The starting design was an antibody Fv set against a mostly helical face of a bacterial rubrerythrin diiron-binding domain-containing protein, of which the sequence here may be a single domain. All structures and outcomes below were computed, and none came from an assay.

Target: MDIFQFAMQMEVDGEKYYRNLAKKAPHKGIANILNMLADDEMKHYNVFRELKSKTPEMLATQVLANAKNVFQKMKDESPDIKFDISDIELYKKAQEVEKESQDFYLEKSKEIKQQPQREMFLRIAEEEERHYFLLDHLIDFLSKPYTWLENAEFFHLDEY

Starting design: VH: EVKLVESGEGLVKPGGSLKLSCAASGFDFSLYRMSWVRQTPEKRLDWVAYILRSGSSSYYADTVKGRFTISRDNARNTLYLQMSSLKSEDTAMYYCTRLPPPFQGNYFEVWGTGTTVTVSS VL: DIVMTQSQKFMSTSVGDRVSVTCKASQNVHDFLAWYQQKSGQSPKVVIYSASNRYSGVPDRFTGSGSGTDFTLTISNVQSEDLAEYFCHQYLFTPWTFGGGTKLEIK

Structure prediction before any mutation:
Amino acid sequence: MDIFQFAMQMEVDGEKYYRNLAKKAPHKGIANILNMLADDEMKHYNVFRELKSKTPEMLATQVLANAKNVFQKMKDESPDIKFDISDIELYKKAQEVEKESQDFYLEKSKEIKQQPQREMFLRIAEEEERHYFLLDHLIDFLSKPYTWLENAEFFHLDEY
Amino acid sequence: EVKLVESGEGLVKPGGSLKLSCAASGFDFSLYRMSWVRQTPEKRLDWVAYILRSGSSSYYADTVKGRFTISRDNARNTLYLQMSSLKSEDTAMYYCTRLPPPFQGNYFEVWGTGTTVTVSS
Amino acid sequence: DIVMTQSQKFMSTSVGDRVSVTCKASQNVHDFLAWYQQKSGQSPKVVIYSASNRYSGVPDRFTGSGSGTDFTLTISNVQSEDLAEYFCHQYLFTPWTFGGGTKLEIK
């Protein structure tokens, strides 16, 4: 109904989506990445729940930095991980929603009069962008496993 | 109550253009992704296009890509479909549809009443 | 493109019967599958989403089952108002695609 309730719904739906994907993941490294995304979604949910009446603290996501180590370990230990096309589509769906969530938070921040609330919407929008990039690299990893050994793009995740 | 009402029906020659509109009411239009779906005279259903809540991104079936443009005006609660380079196979009933909230899927949970497009010489 | 096949185009049944409409996807679509009901002269209405979840207001005699490539819509205790065409729809892969429809006739 209001923008805070809609935001909370998006975040809890996202948390559930990532948890379910993590259960199906063929490698624990992928499951760890998906659970880190789910944890961030729940963090955002808790922030939105309280934001209407007070200014909660939010620790900045470390998801890109943490994922870099996981990708490197998977590259070294399991270079033959492959997903079928239908599994990859599940991650593309999530990536689309992360972009949509970022756009929603940016757009609605313009409607918010209280500066602490507006700033938090902007911070969460930035975290959704980091989720987008993480999913982009995960999709690349699952689509082109042989290019991972020479792909420097993953070693630049922490630049975002 | 939630309502979607299409307009802009027409008879057009091949190569022509037509713009469809869909008026939305009974819900906060700006919170929902929207789509166009068409039904041919043979009753086949074809997804045409969908658009994100803000209008920032849109997606098209290959059969209409480059010829059709989906757009929205959230201030007016209106969805549009600009059609150009029309072909006889574009003849159909066009439905405006609402998608569910993000992560809940991409099925068409609300359908409009439909508007007819006929392309013939 | 994912081809959705409804092998039976017409089915006849009687009030009180149990009928099953089948749908097969050409690739794994997980549970990203919906069923629509379209009565003559009306717009389609969603009946089932996520393969097995009834949409709000849908009678519990409608049951969706299956996952992956094989899906079934079952109507138990068929009522005269269930006279309609039924379509399956996959929404995992773009372009999203529909089955050809199954027209249910009530005797």
């Amino acid at each position: 109904m209001d923008i805070f309730q809609f935001a909370m719904q998006m975040e809890v739906d996202g948390e559930k989506y990532y948890r379910n994907l993590a259960k199906k993941a063929p490698h624990k490294g992928i499951a760890n990445i998906l659970n880190m995304l789910a944890d961030d979604e729940m963090k955002h949910y808790n922030v939105f729940r309280e934001l209407k009446s007070k200014t909660p603290e939010m620790l900045a996501t470390q998801v890109l930095a943490n994922a870099k180590n996981v990708f490197q370990k998977m590259k070294d230990e399991s270079p033959d991980i492959k997903f079928d096309i239908s599994d990859i589509e599940l991650y593309k769906k999530a990536q689309e929603v992360e972009k949509e969530s970022q756009d929603f938070y940016l757009e609605k921040s313009k409607e918010i009069k209280q500066q602490p609330q507006r700033e938090m919407f902007l911070r969460i929008a930035e975290e959704e962008e980091r989720h987008y990039f993480l999913l982009d690299h995960l999709i690349d990893f699952l689509s082109k496993p042989y290019t991972w050994l020479e792909n420097a793009e993953f070693f630049h995740l922490d630049e975002y | 109550e939630v309502k979607l009402v299409e307009s802009g029906e027409g008879l057009v020659k091949p190569g022509g253009s037509l713009k469809l509109s869909c008026a939305a009411s009974g819900f906060d239009f700006s919170l929902y992704r929207m789509s166009w779906v068409r039904q041919t005279p043979e009753k086949r259903l074809d997804w045409v296009a969908y658009i994100l809540r803000s209008g920032s991104s849109s997606y098209y079936a290959d059969t209409v890509k480059g010829r059709f443009t989906i757009s929205r005006d959230n201030a007016r609660n209106t969805l549009y479909l600009q059609m150009s380079s029309l072909k006889s196979e574009d003849t159909a009933m066009y439905y405006c549809t609402r998608l569910p909230p993000p992560f809940q899927g991409n099925y068409f949970e609300v359908w409009g009443t439909g508007t007819t497009v006929t392309v013939s010489s | 493109d994912i081809v959705m096949t409804q092998s039976q185009k017409f089915m006849s049944t009687s009030v009180g019967d149990r009928v099953s409409v089948t749908c097969k996807a050409s690739q794994n679509v997980h549970d990203f599958l919906a069923w629509y009901q379209q009565k003559s002269g009306q717009s389609p209405k969603v009946v089932i989403y996520s393969a097995s979840n009834r949409y709000s207001g849908v009678p519990d005699r409608f049951t969706g089952s299956g996952s992956g490539t094989d899906f079934t819509l079952t109507i138990s205790n068929v009522q005269s108002e269930d006279l309609a065409e039924y379509f399956c729809h996959q929404y995992l892969f773009t372009p999203w695609t529909f089955g050809g429809g199954t027209k249910l006739e009530i005797k």

Numbering is sequential along each chain; binder residues carry VH or VL, and the rest belong to the target. In CDR-H3, VH F103 lay among D13, G14, Y17, Y18, A94 and V97, flanked by VH P102 on M10 and V97 and by VH Q104, which hydrogen-bonded to D13. VH L31 rested on F6 and F104, while VH R33, VH Y50, VH L52 and VH R53 faced the acidic pair E96 and E100. The light chain covered S86, D87, E89 and L90 and reached Y17. Each trial was compared with the parent, the best design up to that point.

In trial 1, with VL N28->R made in CDR-L1, recognition of the target was predicted to deteriorate sharply. The asparagine had rested against S86. The variant had no reliable placement on the target, so its contacts could not explain the loss.

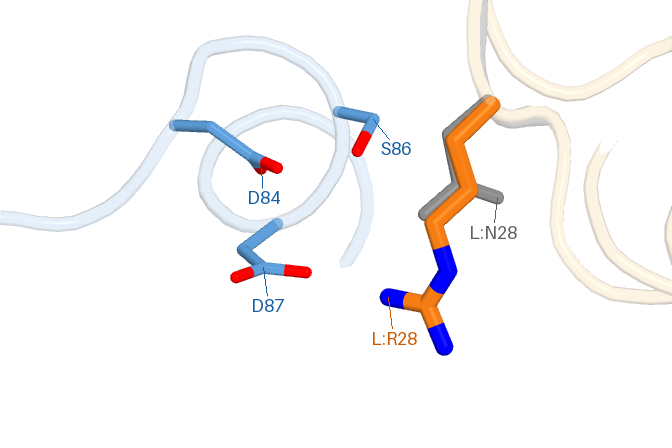
VL N28->R near D84, S86 and D87, with the variant laid onto the parent's pose, the old side chain gray, the new one orange and target residues blue. These views use one predicted model apiece and draw its polar contacts as dashes; the description keeps to bonds found in a majority of the models.

In trial 2, the VH F103->P variant was predicted to bind the target far worse. The phenylalanine had spanned the site from G14 and Y17 to A94 and V97, whereas the proline variant could not be positioned with confidence. Proline has little reach and constrains the backbone, and either property may have mattered.

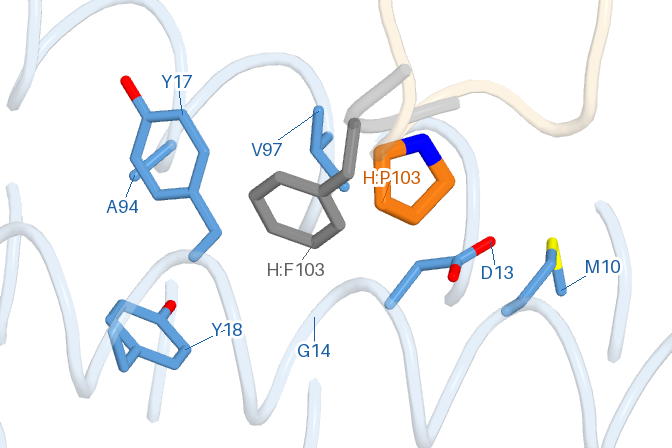
VH F103->P with D13, G14, Y17, Y18, A94 and V97.

In trial 3, modelled engagement of the target by the VL F32->E variant intensified greatly. This CDR-L1 position gave up its contact with Y17 but kept L90. In the heavy chain, VH R33 gained a salt bridge to E96, VH L52 settled against E96 and VH R53 gained a backbone hydrogen bond to E100, although VH P102 left V97. Removing the ring may have let the Fv seat better, and a carboxylate plausibly suited nearby K93. This variant became the parent.

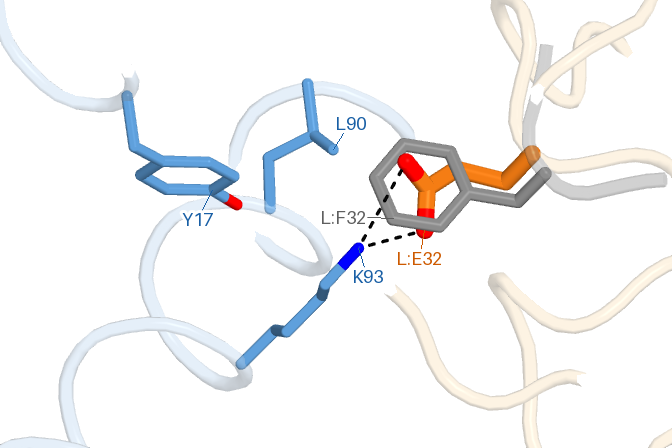
VL F32->E with Y17, L90 and K93.

In trial 4, with VH S54->P made in CDR-H2, predicted recognition continued essentially unaltered. Serine and proline both only grazed D103, suggesting a peripheral position. VH Y59 gained a hydrogen bond to E96 and VH F103 lost Y18. The parent was kept.

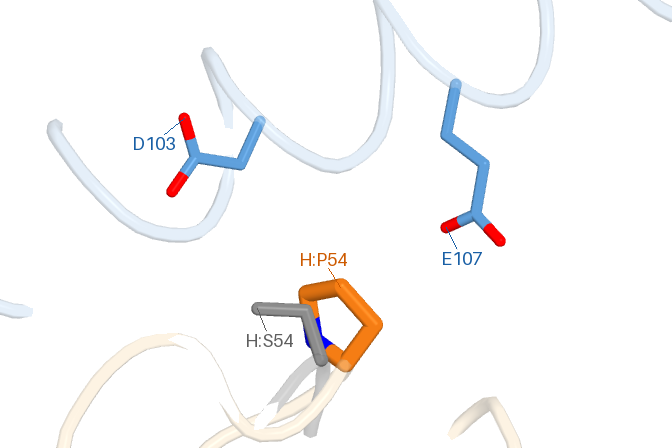
VH S54->P with D103 and E107.

In trial 5, the variant carrying VH L52->R and VH F103->S was predicted to bind worse. The leucine had lain against E96 and E100; the arginine formed salt bridges with both and with D103, but also came close to the like charge of K99. The serine kept D13, Y17 and V97 and lost G14, Y18 and A94. Meanwhile VH R33 and VH Y50 lost their polar links to E96, so the new arginine may have displaced existing partners. The two replacements could not be judged separately.

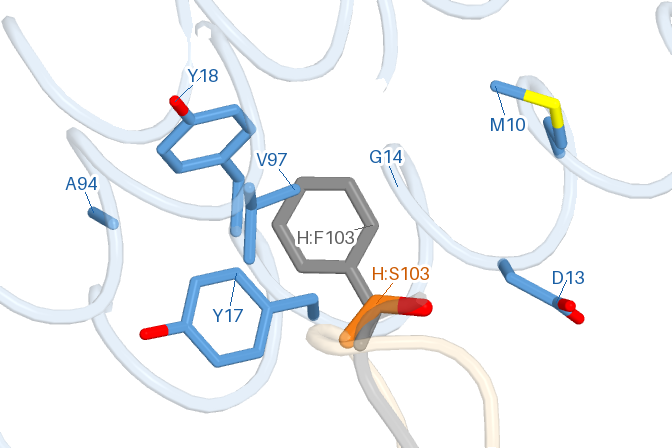
VH F103->S with D13, G14, Y17, Y18, A94 and V97.

In trial 6, computed engagement by the variant with VH L31->F and VL E32->F waned markedly. VH F31 extended the leucine's contacts from F6 and F104 to D2, I3 and K108, and VL F32 regained Y17. However, VH R33, VH Y50 and VH L52 all lost contacts with E96. Since the light-chain replacement undid trial 3, it was the likelier cause, and the effect of VH F31 remained unknown.

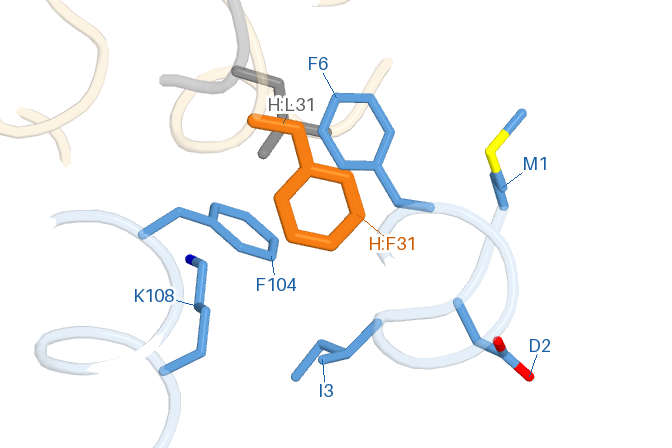
VH L31->F with D2, I3, F6, F104 and K108.

In trial 7, with VH S54->I and VH F103->Y made together, recognition was expected to deteriorate. The isoleucine lay against D103, F104 and E107, where serine had hardly reached the target. The tyrosine kept the phenylalanine's contacts except Y18, and VH P102 lost F6 while regaining V97. A hydroxyl might be awkward in this largely nonpolar site, but neither replacement was tested alone.

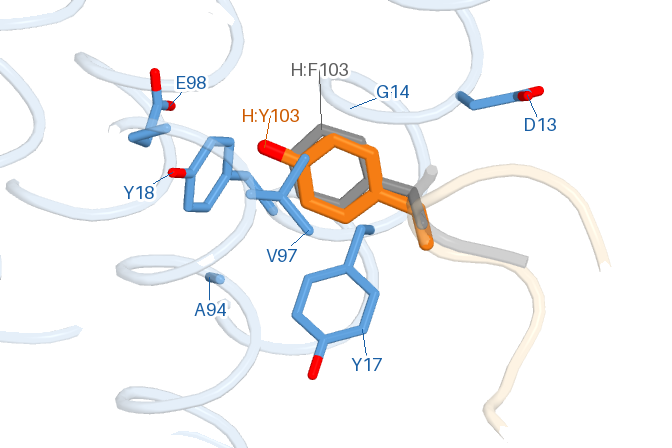
VH F103->Y with D13, G14, Y17, Y18, A94 and V97.

In trial 8, the VL E32->Y variant was predicted to bind far worse. The glutamate had rested on L90, and with tyrosine no dependable pose emerged. Together with the phenylalanine results, this suggested that the position was poorly suited to an aromatic ring.

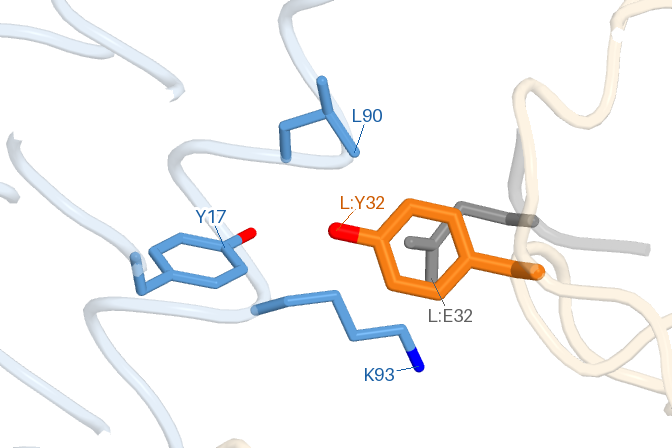
VL E32->Y with Y17, L90 and K93.

In trial 9, modelled engagement by the VH G105->Y variant waned. The CDR-H3 glycine had made no lasting contact, and the tyrosine only brushed K93. VH P102 picked up D13 and VH F103 picked up F6 and M10, while VH R33 lost its E96 salt bridge and its packing on E100, and VH Y50 its packing on E96. The added bulk, or the loss of glycine's flexibility, probably rearranged the loop at the expense of the acidic patch.

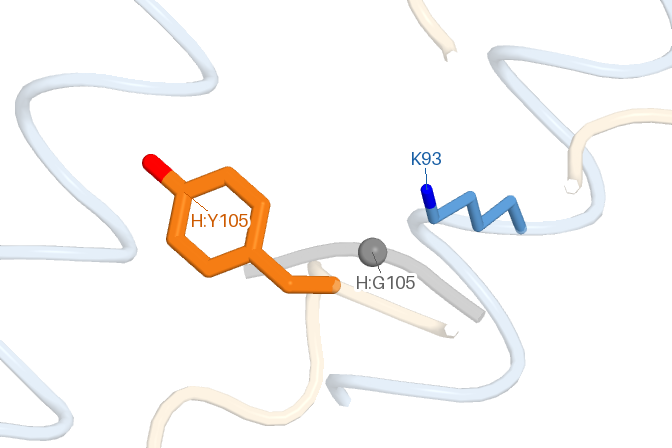
VH G105->Y with K93.

In trial 10, with VH F103->I made, predicted recognition deteriorated steeply. Like serine before it, isoleucine retained D13, Y17 and V97 but missed G14, Y18 and A94. Contacts with E100 by VH R33 and VH R53, and with F6 by VH P102, were also lost. Hydrophobicity alone was apparently insufficient; the site seemed to need the ring's length and flat shape.

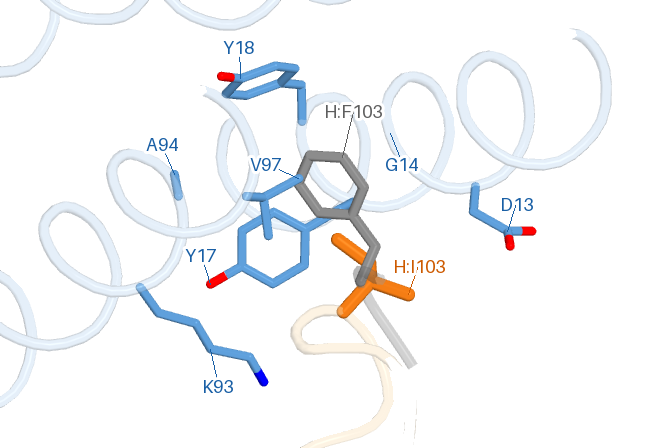
VH F103->I with D13, G14, Y17, Y18, A94 and V97.

In trial 11, the variant carrying VH L31->Y and VH Y59->H was predicted to bind better. The CDR-H1 tyrosine kept F6 and F104 and added K108. In CDR-H2, the histidine hydrogen-bonded to E96, which the old tyrosine had only skimmed. A ring beside target aromatics and a donor beside a carboxylate were both plausible gains, though their shares were unresolved. Both were carried into the new parent.

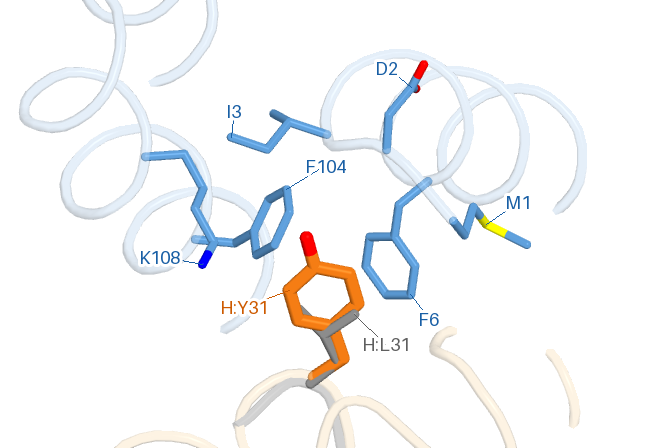
VH L31->Y with M1, I3, F6, F104 and K108.

In trial 12, computed engagement by the VL L92->N variant waned. The CDR-L3 leucine had covered S86, E89 and L90; asparagine kept only S86 of these and added a backbone hydrogen bond to K93. VL N28 and VL H30 gained hydrogen bonds to S86, but the new polar links apparently did not repay the lost nonpolar packing.

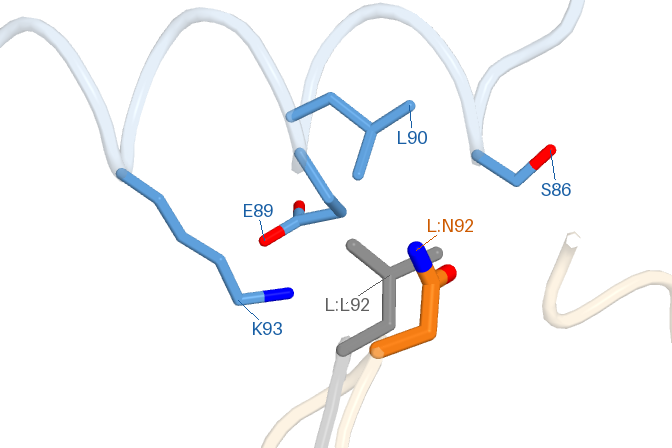
VL L92->N with S86, E89, L90 and K93.

In trial 13, with VH R53->M made in CDR-H2, recognition was predicted to improve. Methionine gave up the arginine's salt bridge to E100, but still lay against E100 and F104, reached F6 and made a backbone hydrogen bond to E100. Nearby, VH Y31 exchanged K108 for M1. A flexible nonpolar chain probably suited the two phenylalanines better, especially as VH R33 was there to pair with E100. This variant became the parent.

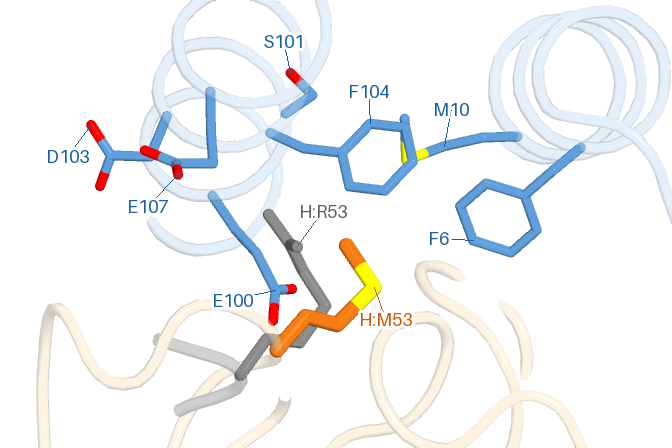
VH R53->M with F6, E100 and F104.

In trial 14, the variant with VH R33->G and VL L92->Q was predicted to bind far worse. The salt bridges from VH R33 to E96 and E100 vanished, as did the packing of VL L92 on S86, E89 and L90. Neither new residue held a stable contact, the Fv shifted, and VL N28 lost S86. Both chains had lost a foothold, so the decline could not be assigned to either replacement.

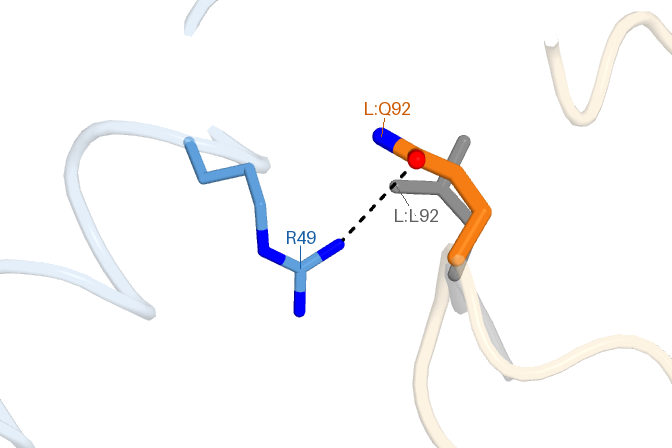
VL L92->Q with R49, the parent laid onto the variant's pose.

In trial 15, modelled engagement by the variant with VL N28->H and VL E32->Y waned severely. Histidine scarcely reached S86, where asparagine had packed and made a backbone hydrogen bond. In this parent VL E32 formed a salt bridge with K93; tyrosine lay against L90 and K93 but could not pair charges. The tyrosine had already been damaging alone in trial 8, leaving the histidine's role uncertain.

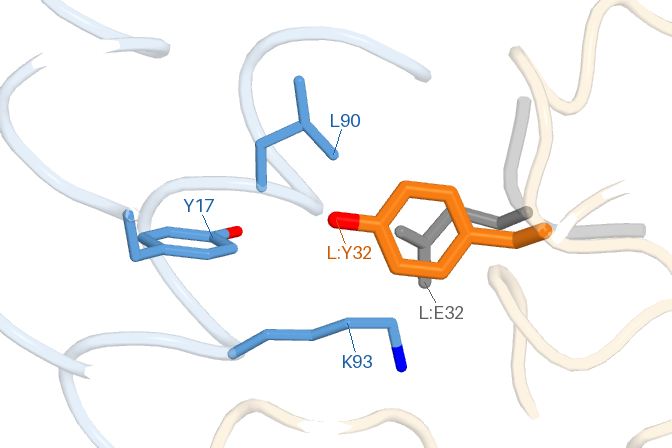
VL E32->Y with Y17, L90 and K93.

The best design overall came from trial 13 and carried VL F32->E, VH L31->Y, VH Y59->H and VH R53->M. It was predicted to bind far better than the start, with a confidently modelled interface.

Final design: VH: EVKLVESGEGLVKPGGSLKLSCAASGFDFSYYRMSWVRQTPEKRLDWVAYILMSGSSSHYADTVKGRFTISRDNARNTLYLQMSSLKSEDTAMYYCTRLPPPFQGNYFEVWGTGTTVTVSS VL: DIVMTQSQKFMSTSVGDRVSVTCKASQNVHDELAWYQQKSGQSPKVVIYSASNRYSGVPDRFTGSGSGTDFTLTISNVQSEDLAEYFCHQYLFTPWTFGGGTKLEIK

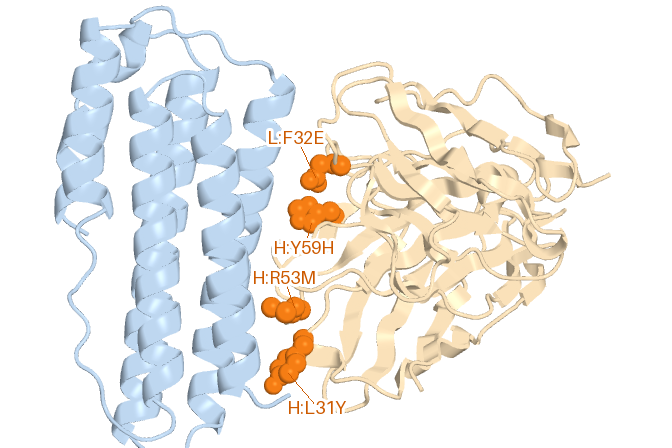
The whole final complex, with the target pale blue, the binder pale orange and side chains that differ from the start as orange spheres.

For this target, the predictions favored phenylalanine at VH 103, filling the site among G14, Y17, A94 and V97, with glycine kept at VH 105. At the acidic patch they favored VH R33 paired with E96 and E100, supported by donors at VH Y50 and VH H59 and by the packing of VH L52. Over F6 and F104 they favored methionine at VH 53 and, with less certainty, tyrosine at VH 31. In the light chain they favored glutamate at VL 32 beside K93, leucine at VL 92 over E89 and L90, and asparagine at VL 28 against S86. They disfavored rings at VL 32, smaller side chains at VH 103, arginine at VL 28 and asparagine at VL 92. Extra contacts were no guarantee of better predicted binding, particularly when they came with a loosened hold on E96 and E100.